Tuning a minibinder against an FMN reductase-like protein

The target was an NADPH-dependent FMN reductase-like domain-containing protein, and the starting design was a 63-residue minibinder.

Target sequence: MKVCGIVGSPKKKGNVDLLVSKVLEGASSQGAETEKLYLNDMQIKPCQSCGKDPYPEYCRVDDDMKLIYAVLESFDSIVLGSPVYFDSVSAQTKLMIDRCNCVMPYLSRPDGTYEFERRIQKRKKGVFIAVAGLHQEFNTILTTVKGFFHWGNIELTETILYAHEGGLGCVREDKAVMNHAFEVGSAL

Starting design: MKLEEMDDFEAKNFVQKFEEALENPDSGLSPEERRGMRRSIRKAIKMYGLPPGPVLSDEDDLN

Here is the predicted structure of the unmutated complex.
Amino acid sequence: MKVCGIVGSPKKKGNVDLLVSKVLEGASSQGAETEKLYLNDMQIKPCQSCGKDPYPEYCRVDDDMKLIYAVLESFDSIVLGSPVYFDSVSAQTKLMIDRCNCVMPYLSRPDGTYEFERRIQKRKKGVFIAVAGLHQEFNTILTTVKGFFHWGNIELTETILYAHEGGLGCVREDKAVMNHAFEVGSAL
Amino acid sequence: MKLEEMDDFEAKNFVQKFEEALENPDSGLSPEERRGMRRSIRKAIKMYGLPPGPVLSDEDDLN
């Protein structure tokens, strides 16, 4: 079993990174092969709204997004973590999400209409992790990621919504949420 | 995935994607492809009760 953690925070060893890593540790405890990608270290250009089907490619833009497409094609589980910035995901995370616009190319039908083709056939499990300051609402960020999970063929099995007032990496002291993250990973 | 097999979320994604393609003059879509996409959008709007977009016209299919 292969599990990929995708970290949308720019802060290594911050709360998002620690929670993603803890879910991966849970998966690894059950024999999973794990990998982790830091979106802030990747060169992913924004979607160019090309309009025409890029088939057989996922996108005409050649950059680090090809690593994400490979993960979506071949991994068994995806763990996505992001901070809440202005009620939604980080800019780095949104760049990745937007570049999935063409993972469902369209096919012409004999009557001259169109239908979607689901290109990503591998059914996966997924975990979404969002980290915010206290008194934040998570409704918008959950709506923002829905299409990524849906069209990536990822069944979202758990969400971890962590609100805090602490500093960098403060979640390491929250035994309850860290144990939960581990258990979520071990159940993948 | 045929239009009649979609749920409301999928149908909205379908309509949005085609509307973006039709609004891009540099998309490289042929007039026939544009007509087919407009027909597909109209079918989705009718089937799912979606609000009509400003770019839809039957007259555009004849030009």

Every structure and outcome here was computed, with a prediction rather than an assay deciding how each mutant fared. Residues numbered above 100 belong to the target; lower numbers are the binder's unless stated.

The starting design met the target with two helices and its N-terminal loop. On helix 1, F9, E10 and N13 faced the target helix around H150 and W151, and E10 formed a salt bridge with R118. F14, K17 and F18 lay against the target strands carrying Y106, Y114 and F116. Helix 2 added M37 and S40 at Y114, while M1 and M6 rested on F116. Each mutant was made from, and compared with, the best design so far, called the working design.

Mutant 1. The effect of F to W at position 9 on predicted binding was detrimental. F9, on helix 1, had packed against K146, G147 and H150. The larger indole may have fitted that spot poorly in this design, but the mutant had no reliable pose to show it. F9 stayed.

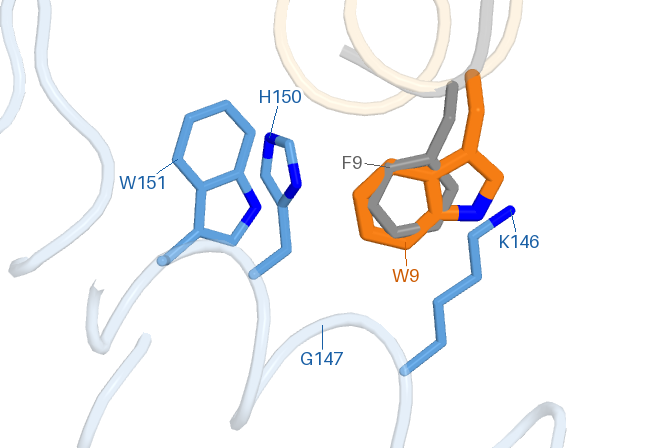
F to W at position 9 near K146, G147, H150 and W151, with the old side chain gray, the new one orange and target residues blue. These views use one predicted model apiece and draw its polar contacts as dashes; only those that persist from model to model count as bonds in the text.

Mutant 2. With F to L at position 18, predicted binding improved greatly. Leucine packed against Y106 and Y114, just as phenylalanine had. Elsewhere, M1 reached M104 and K17 gained a hydrogen bond to N101, while N13 lost its bond to W151, and A21 and N24 left the target's G51 and S49. The smaller hydrophobic side chain may have let helix 1 settle differently against the tyrosines. This became the working design.

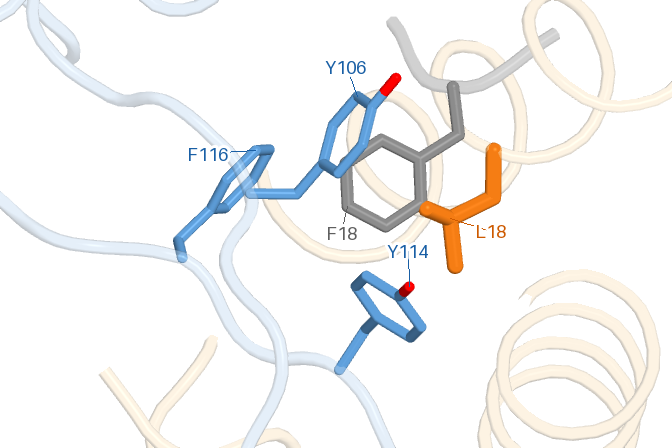
F to L at position 18, with Y106, Y114 and F116.

Mutant 3. Changing K to G at position 17 and R to K at position 39 gave a predicted gain over the working design. Glycine gave up the lysine's hydrogen bonds to N101 and its packing on F116, and only grazed Y106. In exchange, Y106 hydrogen-bonded to the backbone at F14 and L18, apparently using the vacated space. On helix 2, K39 stayed against T113 but lacked the arginine's bond to the D111 backbone. This mutant alone could not divide the credit, and both changes were kept.

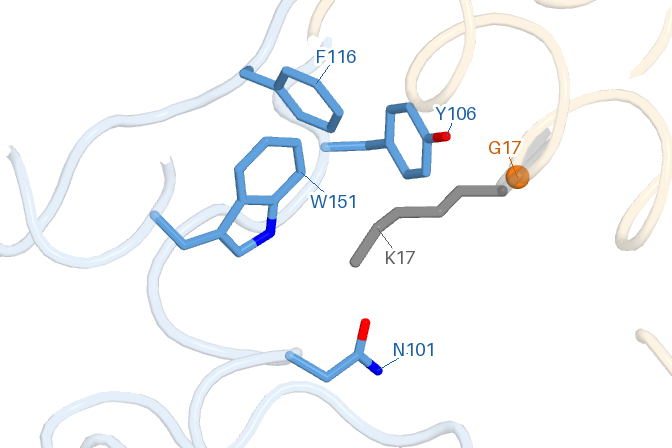
K to G at position 17, with N101, Y106, F116 and W151.

Mutant 4. Versus the working design, G to K at position 17 was predicted to bind worse. Lysine recovered its contacts with N101, Y106 and F116, but Y106 lost its bonds to the helix 1 backbone. This isolated position 17: in this setting glycine was preferred, perhaps because it let Y106 approach the helix closely. G17 stayed.

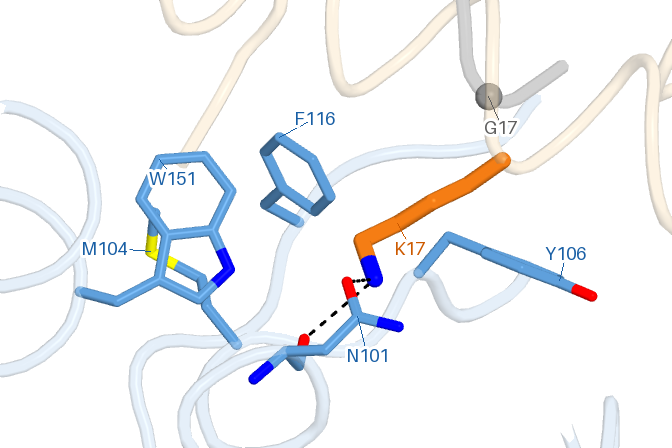
G to K at position 17, with N101, M104, Y106, F116 and W151.

Mutant 5. For E to S at position 32, predicted binding was essentially unchanged. Neither residue at this helix 2 position made lasting contact with the target, which probably explains why losing the charge mattered so little. The change was not adopted.

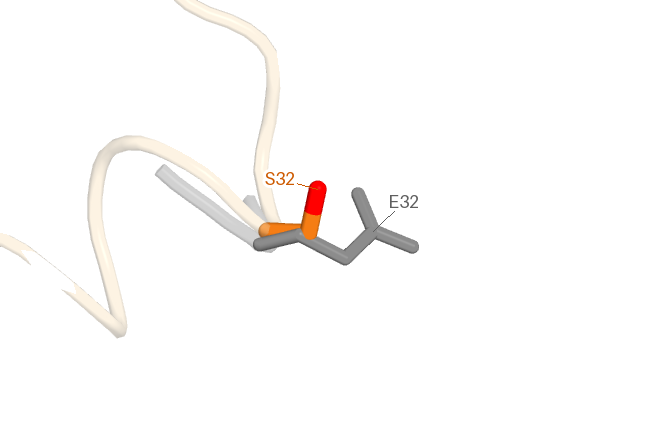
E to S at position 32, with no target residue near enough to draw.

Mutant 6. The effect of F to N at position 14 on predicted binding was severely detrimental. F14 had sat in the middle of the interface, against Y106, Y114, E115 and F116. A small polar amide is a poor substitute for a ring on such an aromatic surface, a likely reason why no convincing pose emerged. F14 stayed.

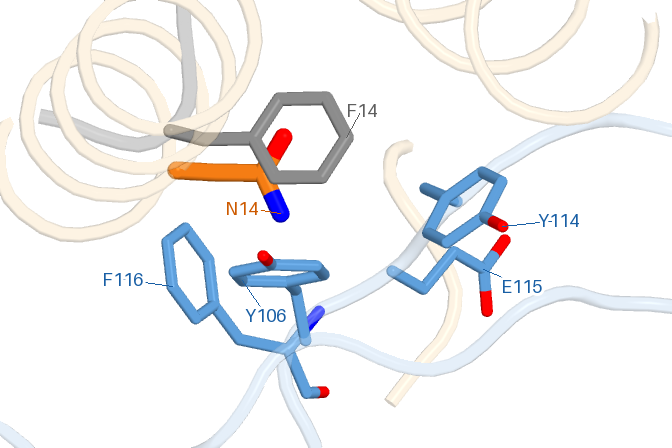
F to N at position 14, with Y106, Y114, E115 and F116.

Mutant 7. With G to N at position 36, predicted binding weakened sharply. G36, on helix 2, had only brushed G112, T113 and Y114. Asparagine packed against G112 and Y114, but K39 came off T113 and the backbone bonds from F14 and L18 to Y106 disappeared. A side chain here probably acted as a wedge where the helix needed to lie close. G36 stayed.

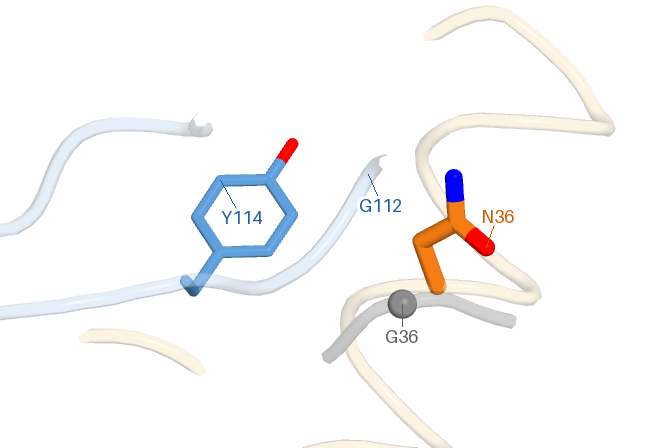
G to N at position 36, with G112 and Y114.

Mutant 8. Changing L to I at position 18 gave a predicted loss relative to the working design. Isoleucine kept the same packing and backbone bond with Y106, and S40 even gained packing on Y114, so the contacts did not explain the result. Isoleucine branches nearer the backbone, which may suit this helical position less well. L18 stayed.

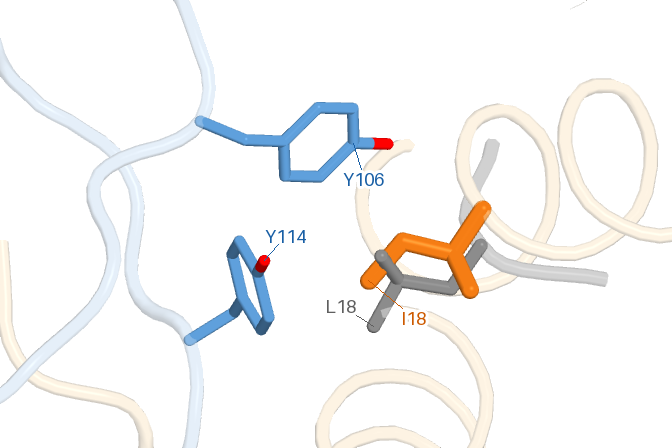
L to I at position 18, with Y106 and Y114.

Mutant 9. Versus the working design, E to D at position 10 was predicted to bind better. Glutamate had formed a salt bridge with R118, hydrogen-bonded to H150 and packed on H150 and W151. Aspartate gave up the salt bridge but hydrogen-bonded to both H150 and W151, while neighboring F9 lost touch with K146 and H150. The shorter side chain seemed to place its carboxylate well for the two ring NH groups. D10 was carried forward.

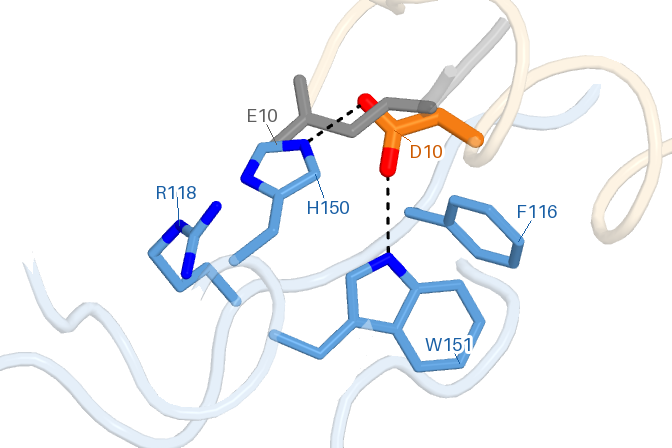
E to D at position 10, with F116, R118, H150 and W151.

Mutant 10. For F to M at position 9, D to A at position 10 and G to I at position 36, predicted binding was much weaker. No dependable pose was found. The changes removed the ring resting on G147 and W151, deleted the carboxylate bonded to H150 and W151, and added bulk where asparagine had already fared badly. Any could have contributed, and none was kept.

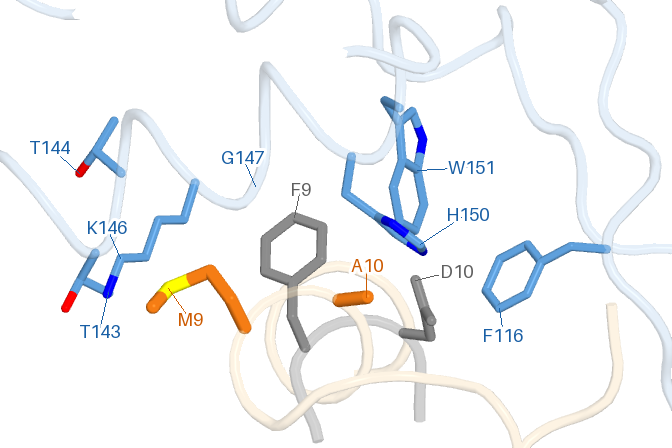
F to M at position 9 and D to A at position 10, with nearby target residues including G147, H150 and W151.

Mutant 11. The combined effect of N to M at position 13, G to K at position 17 and K to Q at position 43 on predicted binding was favorable. Methionine replaced a polar side chain with a hydrophobic one against W151. K17 again displaced the backbone bonds to Y106 and bonded to N101, but now packed on W151 as well as Y106 and F116. L18 regained Y114, and M37 regained Y106. Q43 barely reached T113, and removed a positive charge that had started out near R109.

Lysine alone had been unfavorable in mutant 4, so its value may depend on neighbors such as M13 or the newly adopted D10. No single change could be credited, and all three entered the working design.

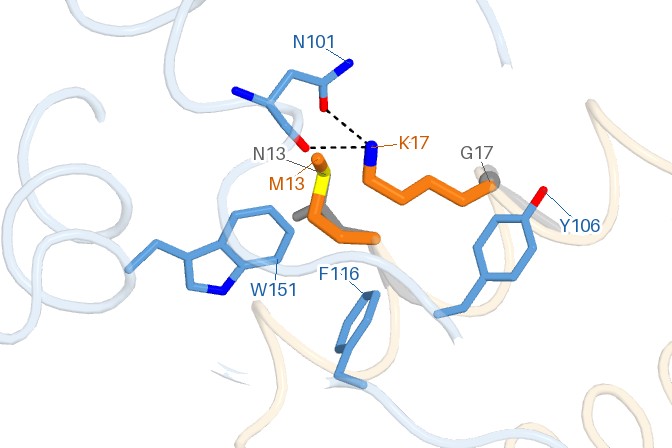
G to K at position 17 and N to M at position 13, with N101, Y106, F116 and W151.

Mutant 12. With F to W at position 9 and M to Q at position 13, predicted binding held steady. W9 kept the contacts with G147 and W151 and added H150, while Q13 stayed on W151 and added F116. Tryptophan was thus tolerated here, unlike in mutant 1, although the two changes could have offset each other. Neither was adopted.

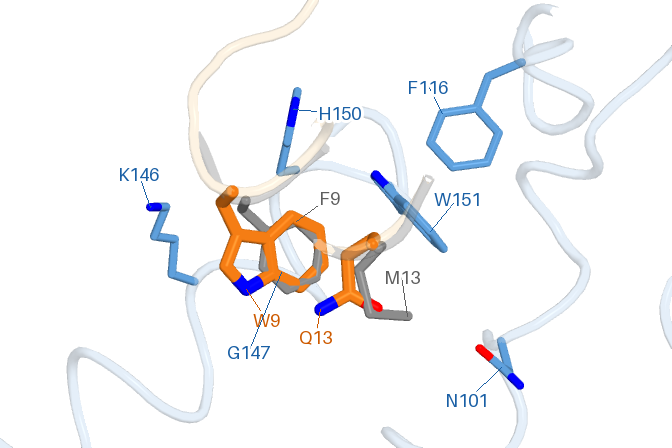
F to W at position 9 and M to Q at position 13, with nearby target residues including F116, G147, H150 and W151.

Mutant 13. Changing M to S at position 13, G to A at position 36 and Q to K at position 43 gave a large predicted loss. Serine still touched W151 but had less surface to offer, and K43 made no stable contact. A36 pressed on Y114, while L18 lost that tyrosine. This fitted the idea of crowding at position 36, though the other changes could share the blame. All were dropped.

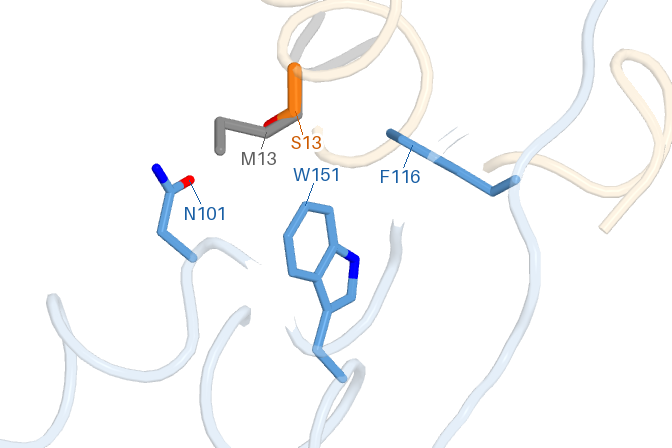
M to S at position 13, with N101, F116 and W151.

Mutant 14. Versus the working design, M to Y at position 1 was predicted to bind far worse. In the N-terminal loop, tyrosine kept methionine's packing on M104 and F116 and its backbone-to-backbone hydrogen bond with F116. The contacts left the drop unexplained, although a flexible chain may fit there better than a rigid ring. M1 stayed.

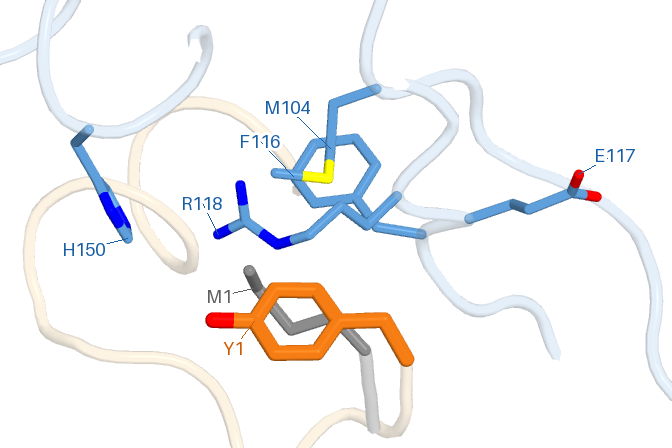
M to Y at position 1, with M104, F116, E117, R118 and H150.

Mutant 15. For D to Y at position 7, F to H at position 14 and M to K at position 37, predicted binding fell steeply. There was no trustworthy pose to inspect. D7, in the loop before helix 1, had hydrogen-bonded to H150. F14 had packed on Y114, E115 and F116, and M37 on Y106 and Y114. Putting polar or charged groups against those rings was plausibly costly, but the effects could not be separated. None was kept.

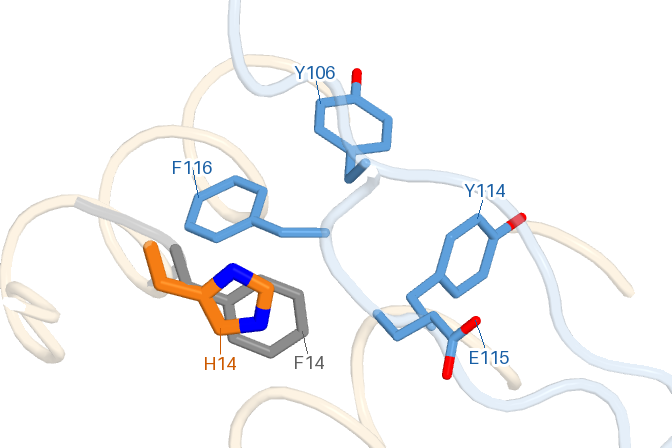
F to H at position 14, laid onto the earlier design's pose, with Y106, Y114, E115 and F116.

Mutant 16. The combined effect of F to M at position 9, D to E at position 10 and K to A at position 17 on predicted binding was strongly detrimental. M9 shifted from W151 toward K146 and H150, and E10 bonded to H150 but not W151. A17 touched only Y106, giving up N101, F116 and W151, and M1 lost M104. The weaker hold around W151 was a possible cause, though no change was isolated. The working design stood.

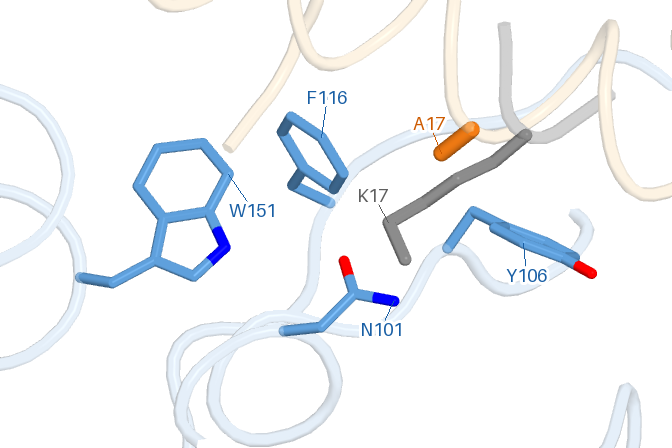
K to A at position 17, with N101, Y106, F116 and W151.

The best design overall was mutant 11, with a confidently modelled interface and far better predicted binding than the start. It carried E to D at position 10, N to M at position 13, F to L at position 18, R to K at position 39 and K to Q at position 43.

Final design: MKLEEMDDFDAKMFVQKLEEALENPDSGLSPEERRGMRKSIRQAIKMYGLPPGPVLSDEDDLN

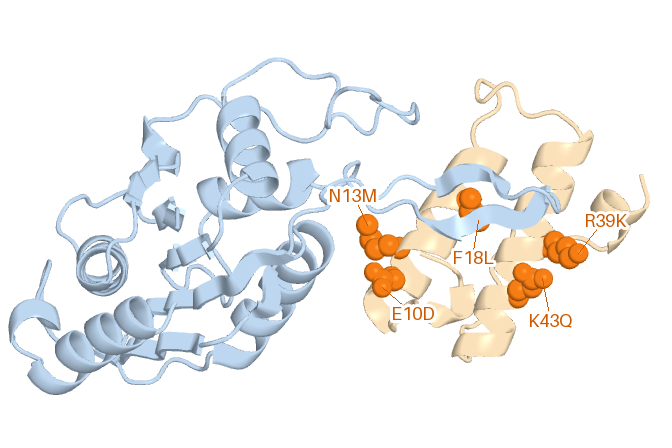
The whole final complex, with the target pale blue, the binder pale orange and side chains that differ from the start as orange spheres.

For this target, the predictions favored hydrophobic side chains over the aromatic patch of Y106, Y114 and F116: phenylalanine at binder position 14, leucine rather than phenylalanine or isoleucine at 18, and methionine rather than tyrosine at 1. M6 and M37 also covered this patch, though neither was tested alone. At H150 and W151, they favored aspartate over glutamate at 10, with F9 and M13 packing alongside; W9 with Q13 did about as well. Position 17 depended on context: glycine let Y106 reach the binder's backbone, while lysine in the final setting linked N101 with the aromatic rings.

The predictions argued against polar residues at 14 and against adding a side chain at 36, where helix 2 passed close to G112 and Y114. They also warned against judging a change by added contacts alone, since a better fit repeatedly came with a smaller residue.